A protein surface rich in carboxylates poses a problem of desolvation. Aspartate and glutamate are comfortable in water, and a binder that covers them must supply charges or hydrogen bonds in exchange, while also fitting the nonpolar groups between them. The target here, a coil containing protein from the tailed phages (Caudoviricetes), presents such a surface, and the binder is an antibody Fv. All structures and binding effects are computed predictions, with no experimental measurement behind them.

The target sequence is: MSKWFATISCGNGMTKWELIEEPDYDSAEKWAREDCIDFASSYGYYQDLDHFGDYDQLYREDSWCDGEEDYMDIAELDYFVVEYDPEEHDGYL

The starting Fv is: VH: QVQLVQSGAEVKKPGSSVKVSCKASGGTIRRHYVSWVRQAPGQGLEWMGGIFPIYGTINYAQKFQGRVTITADESTSTAYMELSSLRSEDTAVYYCARSRRGAIITREMLVWGQGTMVTVSS VL: QSVLTQPPSVSGAPGQRVTISCTGGNSNIKAINIFHWYQQLPGAAPKLLIYGDRKRASGVPDRFSGSQSGTSASLAITGLQADDEADYYCQSFQLFTGLSFFGGGTQLTVL

Predicted starting complex, target first:
Amino acid sequence: MSKWFATISCGNGMTKWELIEEPDYDSAEKWAREDCIDFASSYGYYQDLDHFGDYDQLYREDSWCDGEEDYMDIAELDYFVVEYDPEEHDGYL
Amino acid sequence: QVQLVQSGAEVKKPGSSVKVSCKASGGTIRRHYVSWVRQAPGQGLEWMGGIFPIYGTINYAQKFQGRVTITADESTSTAYMELSSLRSEDTAVYYCARSRRGAIITREMLVWGQGTMVTVSS
Amino acid sequence: QSVLTQPPSVSGAPGQRVTISCTGGNSNIKAINIFHWYQQLPGAAPKLLIYGDRKRASGVPDRFSGSQSGTSASLAITGLQADDEADYYCQSFQLFTGLSFFGGGTQLTVL
């Protein structure tokens, strides 16, 4: 098990930081990706892989965007994971 | 599918200013980080700054602080870079580039404009 | 002057593996650095290969891979092809300052 520092955004400017424990980078990246999807869902974004076919995009029906009602708002998954370094990262936790 | 179309080549005298435009066609810039990068003849890439229009974020490389102004017009999906007090060393190809939508953390340069040659000569 | 150091050139034969290093200079300032890699063919605009240290841009074959260690990054290219002959640039984006830096570039020759 290693400690990882994750920066997670729902692509709309809302961000958070997480300290996580996972055995390797691939596991930590998967955790951060899944948490990014969950974080975005609290703002109404969802995956629709059957309809849109893009694993890295999240969608929300927006009742107003650029003067168009029912416009599909898109947020891309945006996250970053590094090995935890207390000297670098504790100031953000 | 989206293309960034930049304004045409310019020849400038030292001490003048240049303003390069970068228009998104088939897409927008409002929710994208738009970067400006230059490349002098035979040289490498040099980052100048960028803008994330929806958040009002603007960043300038320290080398260009005070000489560069980066703006965006969301209604026309056009970004602008203005470089003042031009010198012969500013002769370069100037590129704009756009991130993935919403890439506030990574801010990678995914879609690139064709480049604008700016020549500064006396 | 680049903050990031790349070898000026690398070479390899078709089918071989090469790596291109990207080493941070004065790294006494501790910051989160996110690395991106670009390919530039002669006469063309750069093309994004790798973003966020290790993620391939859409359409980039999996023989291109990125890795990161502290203030340094590496691009690996396996199964070298003649079409890989180009200039390669690393970029470091510092998340909390909003500043980016390019490496000096590496010319890859396929022999």
């Amino acid at each position: 098990m290693s400690k990882w520092f994750a920066t997670i955004s729902c692509g709309n400017g809302m961000t958070k930081w997480e300290l996580i424990e996972e055995p390797d980078y691939d596991s930590a990246e998967k955790w951060a990706r899944e948490d990014c999807i969950d974080f975005a869902s609290s703002y109404g974004y969802y995956q629709d892989l059957d309809h849109f076919g893009d694993y890295d995009q999240l969608y929300r029906e927006d009742s107003w965007c650029d003067g168009e009602e029912d416009y599909m708002d898109i947020a891309e998954l945006d996250y970053f994971v590094v090995e935890y370094d207390p000297e670098e990262h504790d100031g953000y936790l | 599918q989206v293309q960034l179309v930049q304004s045409g080549a310019e020849v400038k005298k030292p001490g003048s200013s240049v303003k390069v435009s970068c228009k998104a066609s088939g897409g927008t810039i409002r929710r994208h980080y738009v970067s400006w990068v230059r490349q002098a003849p035979g040289q490498g890439l040099e980052w100048m700054g960028g803008i994330f229009p929806i958040y009002g974020t603007i960043n300038y490389a320290q080398k260009f602080q005070g000489r560069v102004t980066i703006t965006a017009d969301e209604s026309t999906s056009t970004a602008y870079m203005e470089l003042s007090s031009l010198r012969s060393e500013d002769t370069a190809v100037y590129y704009c580039a756009r991130s993935r939508r919403g890439a506030i953390i990574t801010r990678e340069m995914l879609v690139w404009g064709q480049g604008t040659m700016v020549t500064v000569s006396s | 002057q680049s903050v990031l150091t790349q070898p000026p050139s690398v070479s390899g034969a078709p089918g071989q593996r090469v790596t291109i290093s990207c080493t941070g200079g004065n790294s006494n300032i501790k910051a989160i650095n996110i690395f991106h890699w670009y390919q530039q063919l002669p006469g063309a605009a750069p093309k994004l290969l790798i973003y966020g240290d290790r993620k391939r841009a859409s359409g980039v074959p999996d023989r291109f891979s990125g890795s990161q260690s502290g203030t340094s990054a590496s691009l690996a290219i396996t199964g070298l092809q003649a079409d890989d002959e180009a200039d390669y640039y690393c970029q470091s984006f510092q998340l909390f300052t909003g500043l980016s830096f390019f490496g000096g570039g590496t010319q890859l020759t396929v022999l």

The prefixes H: and L: mark the antibody's heavy and light chains, and target residues have none. Numbering runs sequentially along each chain, without an antibody numbering scheme. Each mutant is made from, and compared with, the best design so far, called the parent.

In the mutant combining H:R31F, L:G52L and L:F96M, predicted recognition of the target is poorer. In the parent, H:R31 of CDR-H1 forms a salt bridge with D73, L:G52 of CDR-L2 grazes F80, and L:F96 of CDR-L3 rests against W17 and Y92. The mutant cannot be placed reliably on the target. Lost charge, added bulk or the missing ring could each contribute, and none is retained.

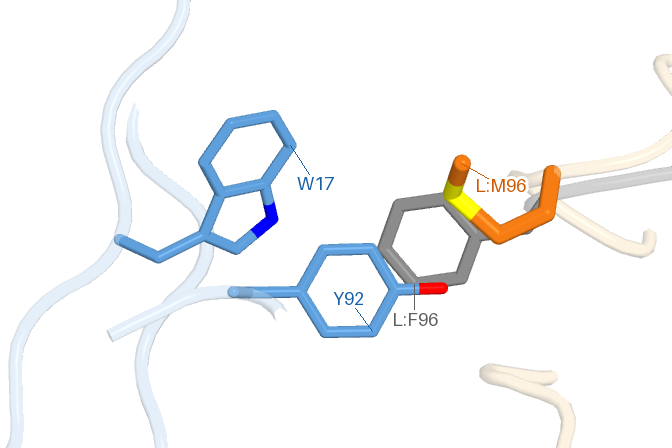
L:F96M is shown with W17 and Y92; in the close-ups, the old side chain is gray, the new one orange and target residues blue. The close-ups each come from a single predicted structure, whose polar contacts are dashed; the description keeps to bonds found in a majority of the models.

For H:A103S, in CDR-H3, the computed result is parity with the parent. Serine, like alanine, only brushes D78, and elsewhere H:Y55 loses its hydrogen bond to the N12 backbone. The hydroxyl brings no evident benefit here, and the parent stands.

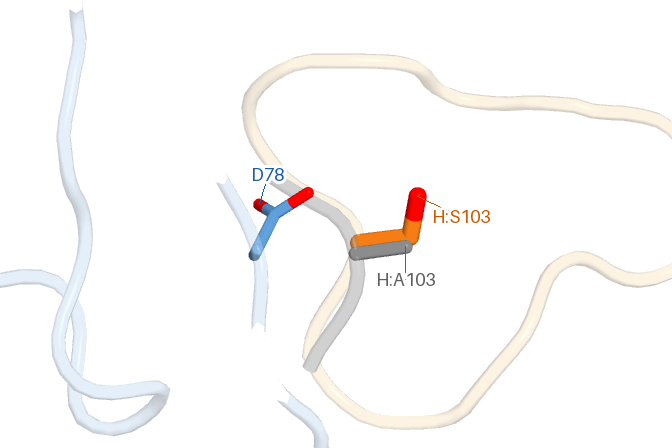
H:A103S is shown with D78.

With L:I34T, in CDR-L1, predicted affinity stays about where it was. Both β-branched side chains lie against F80. H:I105 trades contact with I8 for Y79 and F80, and H:I104 reaches G13, while L:D53 leaves F80 and the L:K55 salt bridge to E29 lapses. These shifts seem to balance, and isoleucine remains.

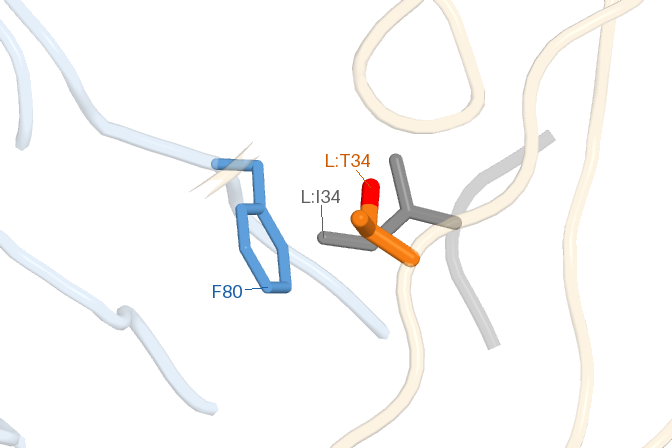
L:I34T is shown with F80.

The H:I105Y mutant may well bind less tightly than the parent, by prediction. This CDR-H3 isoleucine covers the strand segment T7, I8 and S9 and contacts D78, to which its backbone also hydrogen-bonds. With tyrosine, no dependable bound arrangement emerges, suggesting that the ring fits this space poorly. It is discarded.

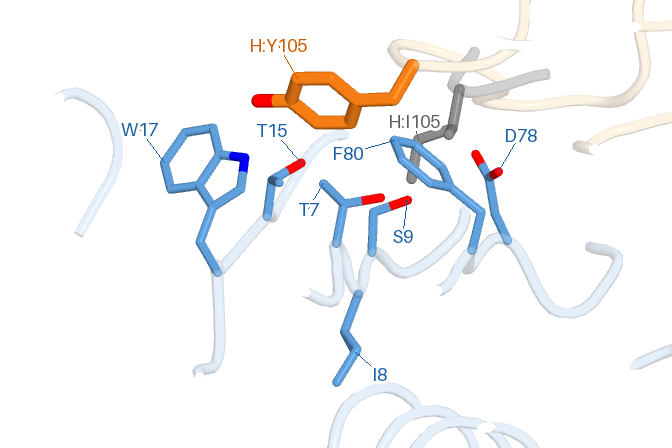
H:I105Y is shown with T7, I8, S9, T15, W17, D78 and F80.

The H:I105N mutant is expected to bind less avidly than the parent. Asparagine is near isoleucine in size, but its amide is costly to remove from water, and again the bound geometry is uncertain. Together, the two substitutions suggest a need for both moderate bulk and nonpolar character, so isoleucine stays.

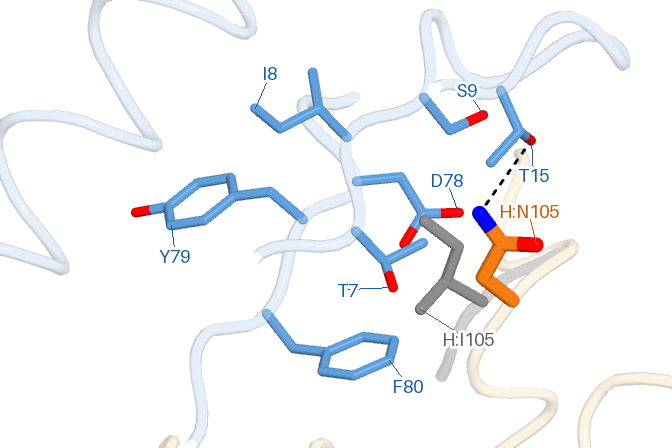
H:I105N is shown with T7, I8, S9, T15, D78, Y79 and F80.

In the L:L95N mutant, modelled recognition is poorer. The parent's leucine, in CDR-L3, leans on T7, whereas the mutant has no well-defined position on the target. This strand plausibly prefers a hydrocarbon cover to an amide, and leucine is kept.

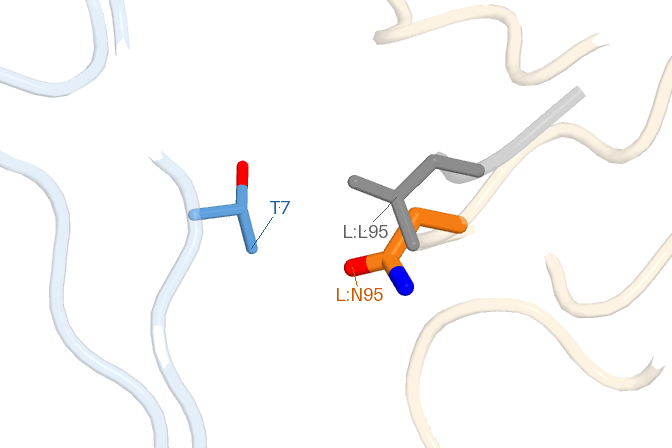
L:L95N is shown with T7.

For H:G102K with H:A103S, the predicted result is a gain over the parent. Glycine only skims G11 and D78. Lysine lies along G11 and M72, hydrogen-bonds to Y45 and the G11 backbone, and pairs with D70, using both its hydrocarbon stem and its charged tip. Serine still makes only slight contact with D78. Nearby, H:R31 switches from D73 to E68 and D70, and H:Y55 gives up backbone hydrogen bonds to N12 and G13. Since H:A103S alone is neutral, lysine probably supplies the gain. The double mutant becomes the parent.

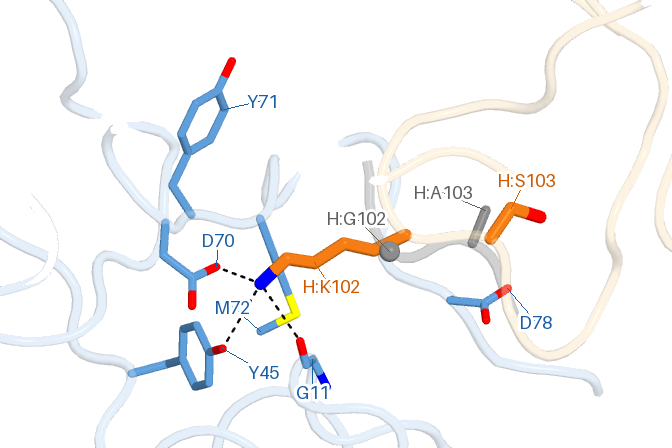
H:G102K and H:A103S are shown with G11, Y45, D70, Y71, M72 and D78.

With H:Y33R and H:K102G, predicted affinity falls steeply. H:Y33, in CDR-H1, has no persistent target contact, while the return to glycine removes the side chain that engages G11, Y45, D70 and M72. No reliable complex is obtained. Losing lysine is a likely cause, although arginine could also disturb the antibody's own loops. The parent is unchanged.

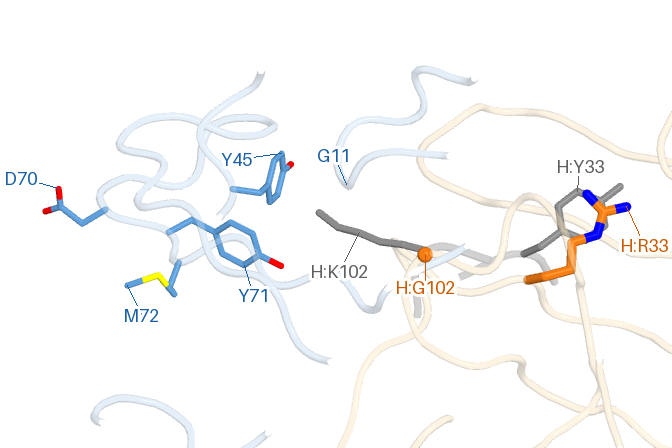
H:K102G and H:Y33R are shown with G11, Y45, D70, Y71 and M72.

Taken alone, H:R100K may well tighten binding, according to the prediction. This CDR-H3 arginine lies against E76, hydrogen-bonds to its backbone and forms a salt bridge with D78. Lysine loses that hydrogen bond but keeps the salt bridge and nestles against both acids. Its smaller cationic head may fit this loop better, and the mutation is carried forward.

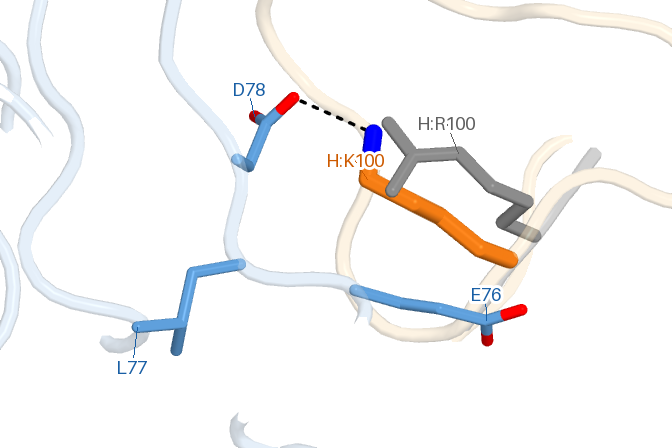
H:R100K is shown with E76, L77 and D78.

The mutant bearing H:L110T, L:F93R and L:F96L is expected to bind more avidly than the parent. Neither H:110 in CDR-H3 nor L:93 in CDR-L3 engages the target steadily, before or after. Leucine at L:96 keeps the contact with Y92 but loses W17, and H:S103 now hydrogen-bonds to D78. That bond, or the added positive charge near an acidic target, might help, but the credit cannot be divided. All three enter the parent.

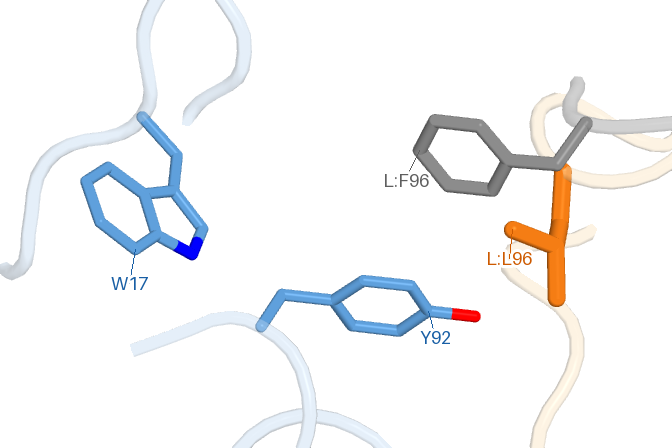
L:F96L is shown with W17 and Y92.

In the H:R101W mutant, computed recognition is poorer. In the current parent, this CDR-H3 arginine pairs with E68, hydrogen-bonds to the backbones of E69 and Y71, and rests on Y71. Tryptophan preserves only the Y71 interactions, and neighbouring H:K102 loses close packing with Y45 and M72. A new salt bridge from H:R30 to E68 apparently does not compensate. The acidic loop seems to favor a cation, and arginine is retained.

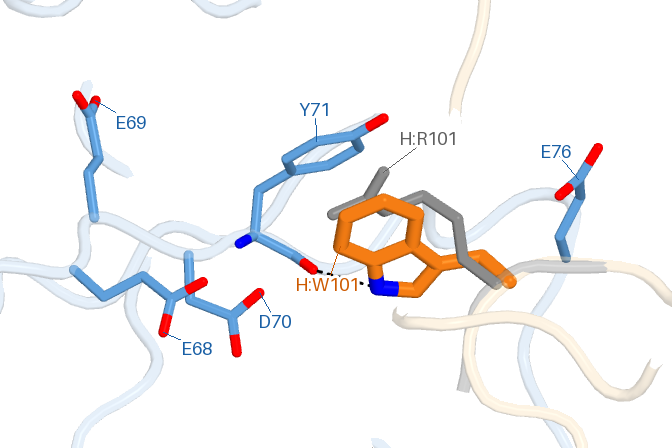
H:R101W is shown with E68, E69, D70, Y71 and E76.

For H:R101I with H:T106R, the predicted result is a large loss. Isoleucine abandons E68, E69 and Y71 for I74 and A75. At H:106, also in CDR-H3, threonine's side-chain and backbone hydrogen bonds to D78 give way to arginine's salt bridges with E76 and D78 and a hydrogen bond to the L77 backbone. H:R31 and H:K102 acquire D73 as a partner, and H:R31 releases E68. Either mutation could be responsible, but new ion pairs clearly do not guarantee a better prediction. Neither is kept.

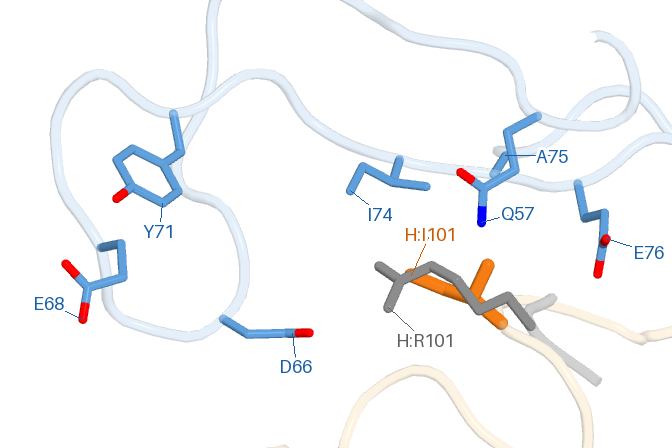
H:R101I is shown with Q57, D66, E68, Y71, I74, A75 and E76.

With L:R54P, in CDR-L2, modelled affinity is essentially unchanged. Proline rests against the helical residue Y25 just as arginine does, suggesting that this contact needs no charge. Elsewhere, L:Q68 replaces L:D53 against F80, H:R30 pairs with E68, and H:S103 loses its bond to D78. The parent stands.

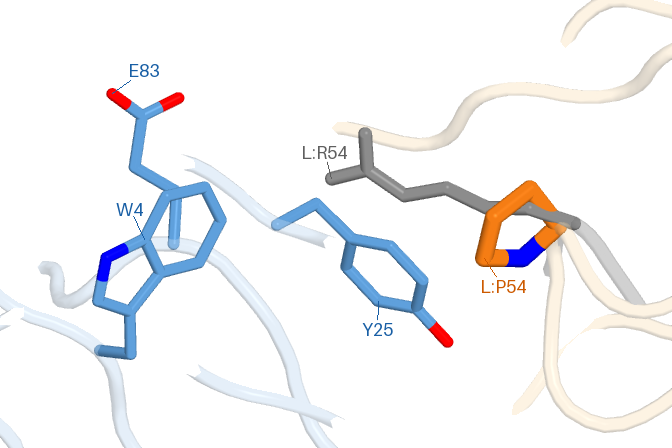
L:R54P is shown with W4, Y25 and E83.

The H:K102G, H:S103G double mutant is predicted to bind far less tightly than the parent. Both glycines merely brush D78, so lysine's network and serine's hydrogen bond vanish. H:R31 loses E68 and D70, while H:R101 turns to D73 and I74, its partners in the starting design. Lysine thus appears to help organize its neighbours, though adjacent glycines may also loosen the loop. Both mutations are dropped.

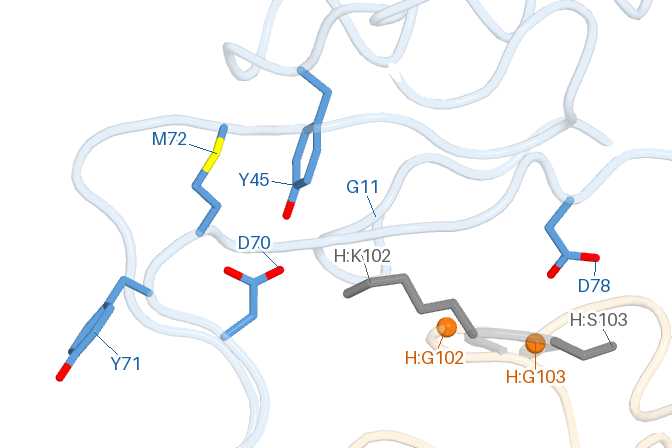
H:K102G and H:S103G are shown with G11, Y45, D70, Y71, M72 and D78.

The mutant with H:S103Y and H:T106N is expected to bind much less avidly than the parent. Both original residues hydrogen-bond to D78, and without them the binding mode is unresolved. Tyrosine may crowd the carboxylate, or asparagine may present its donor at an unsuitable angle; the two effects cannot be separated. Serine and threonine remain.

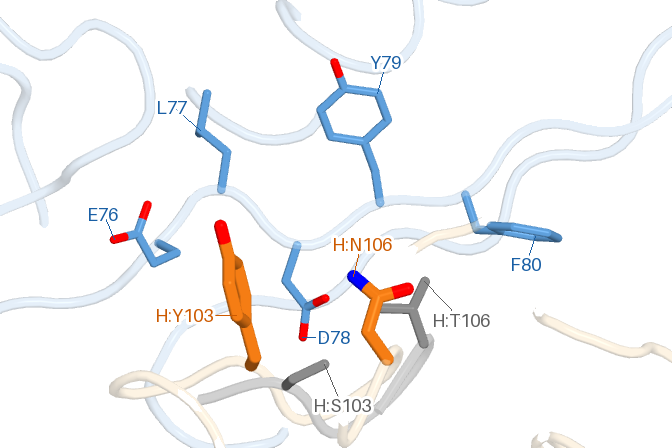
H:S103Y and H:T106N are shown with E76, L77, D78, Y79 and F80.

In the H:R107Q mutant, predicted recognition is better. Neither side chain at this CDR-H3 position holds a lasting contact with the target. Elsewhere, H:K100 gains a hydrogen bond to the L77 backbone and L:I32 settles against H89. Any effect is presumably indirect, and the contacts do not reveal its mechanism. The mutation is kept.

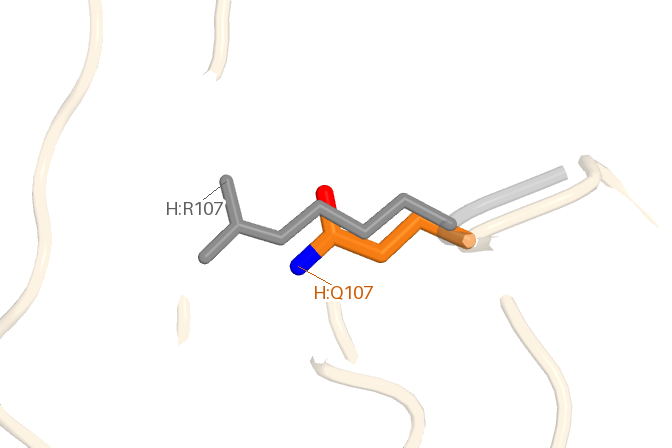
H:R107Q is shown, with no target residue near enough to be drawn.

This mutant is the best design overall, with a confidently modelled interface and far better predicted binding than the start. It carries H:R100K, H:G102K, H:A103S, H:R107Q, H:L110T, L:F93R and L:F96L.

Its sequence is: VH: QVQLVQSGAEVKKPGSSVKVSCKASGGTIRRHYVSWVRQAPGQGLEWMGGIFPIYGTINYAQKFQGRVTITADESTSTAYMELSSLRSEDTAVYYCARSKRKSIITQEMTVWGQGTMVTVSS VL: QSVLTQPPSVSGAPGQRVTISCTGGNSNIKAINIFHWYQQLPGAAPKLLIYGDRKRASGVPDRFSGSQSGTSASLAITGLQADDEADYYCQSRQLLTGLSFFGGGTQLTVL

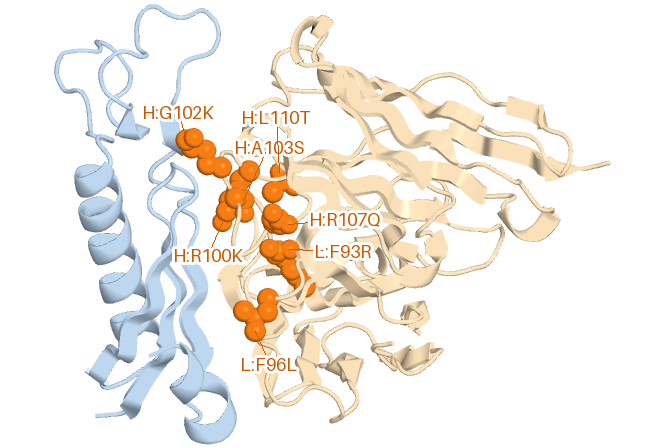
The whole final complex is shown with the target pale blue, the binder pale orange and side chains that differ from the start as orange spheres.

The predictions favor cations placed precisely along the target's acidic loops: lysine at H:102 between G11, Y45, D70 and M72, arginine at H:101 facing E68, and lysine at H:100 beside E76 and D78, with H:R31 joining E68 and D70. They favor small hydroxyl side chains around D78, at H:103 and H:106, and aliphatic ones over the strand bearing T7, at H:105 and L:95. The light chain also covers F80 and Y92, with some latitude at L:34 and, against Y25, at L:54. They disfavor glycine at H:102, uncharged replacements at H:101, a ring or amide at H:105, and an amide at L:95. Positive charge appears useful where its geometry suits the site, and an arginine with no steady partner, as at H:107, can be worth replacing.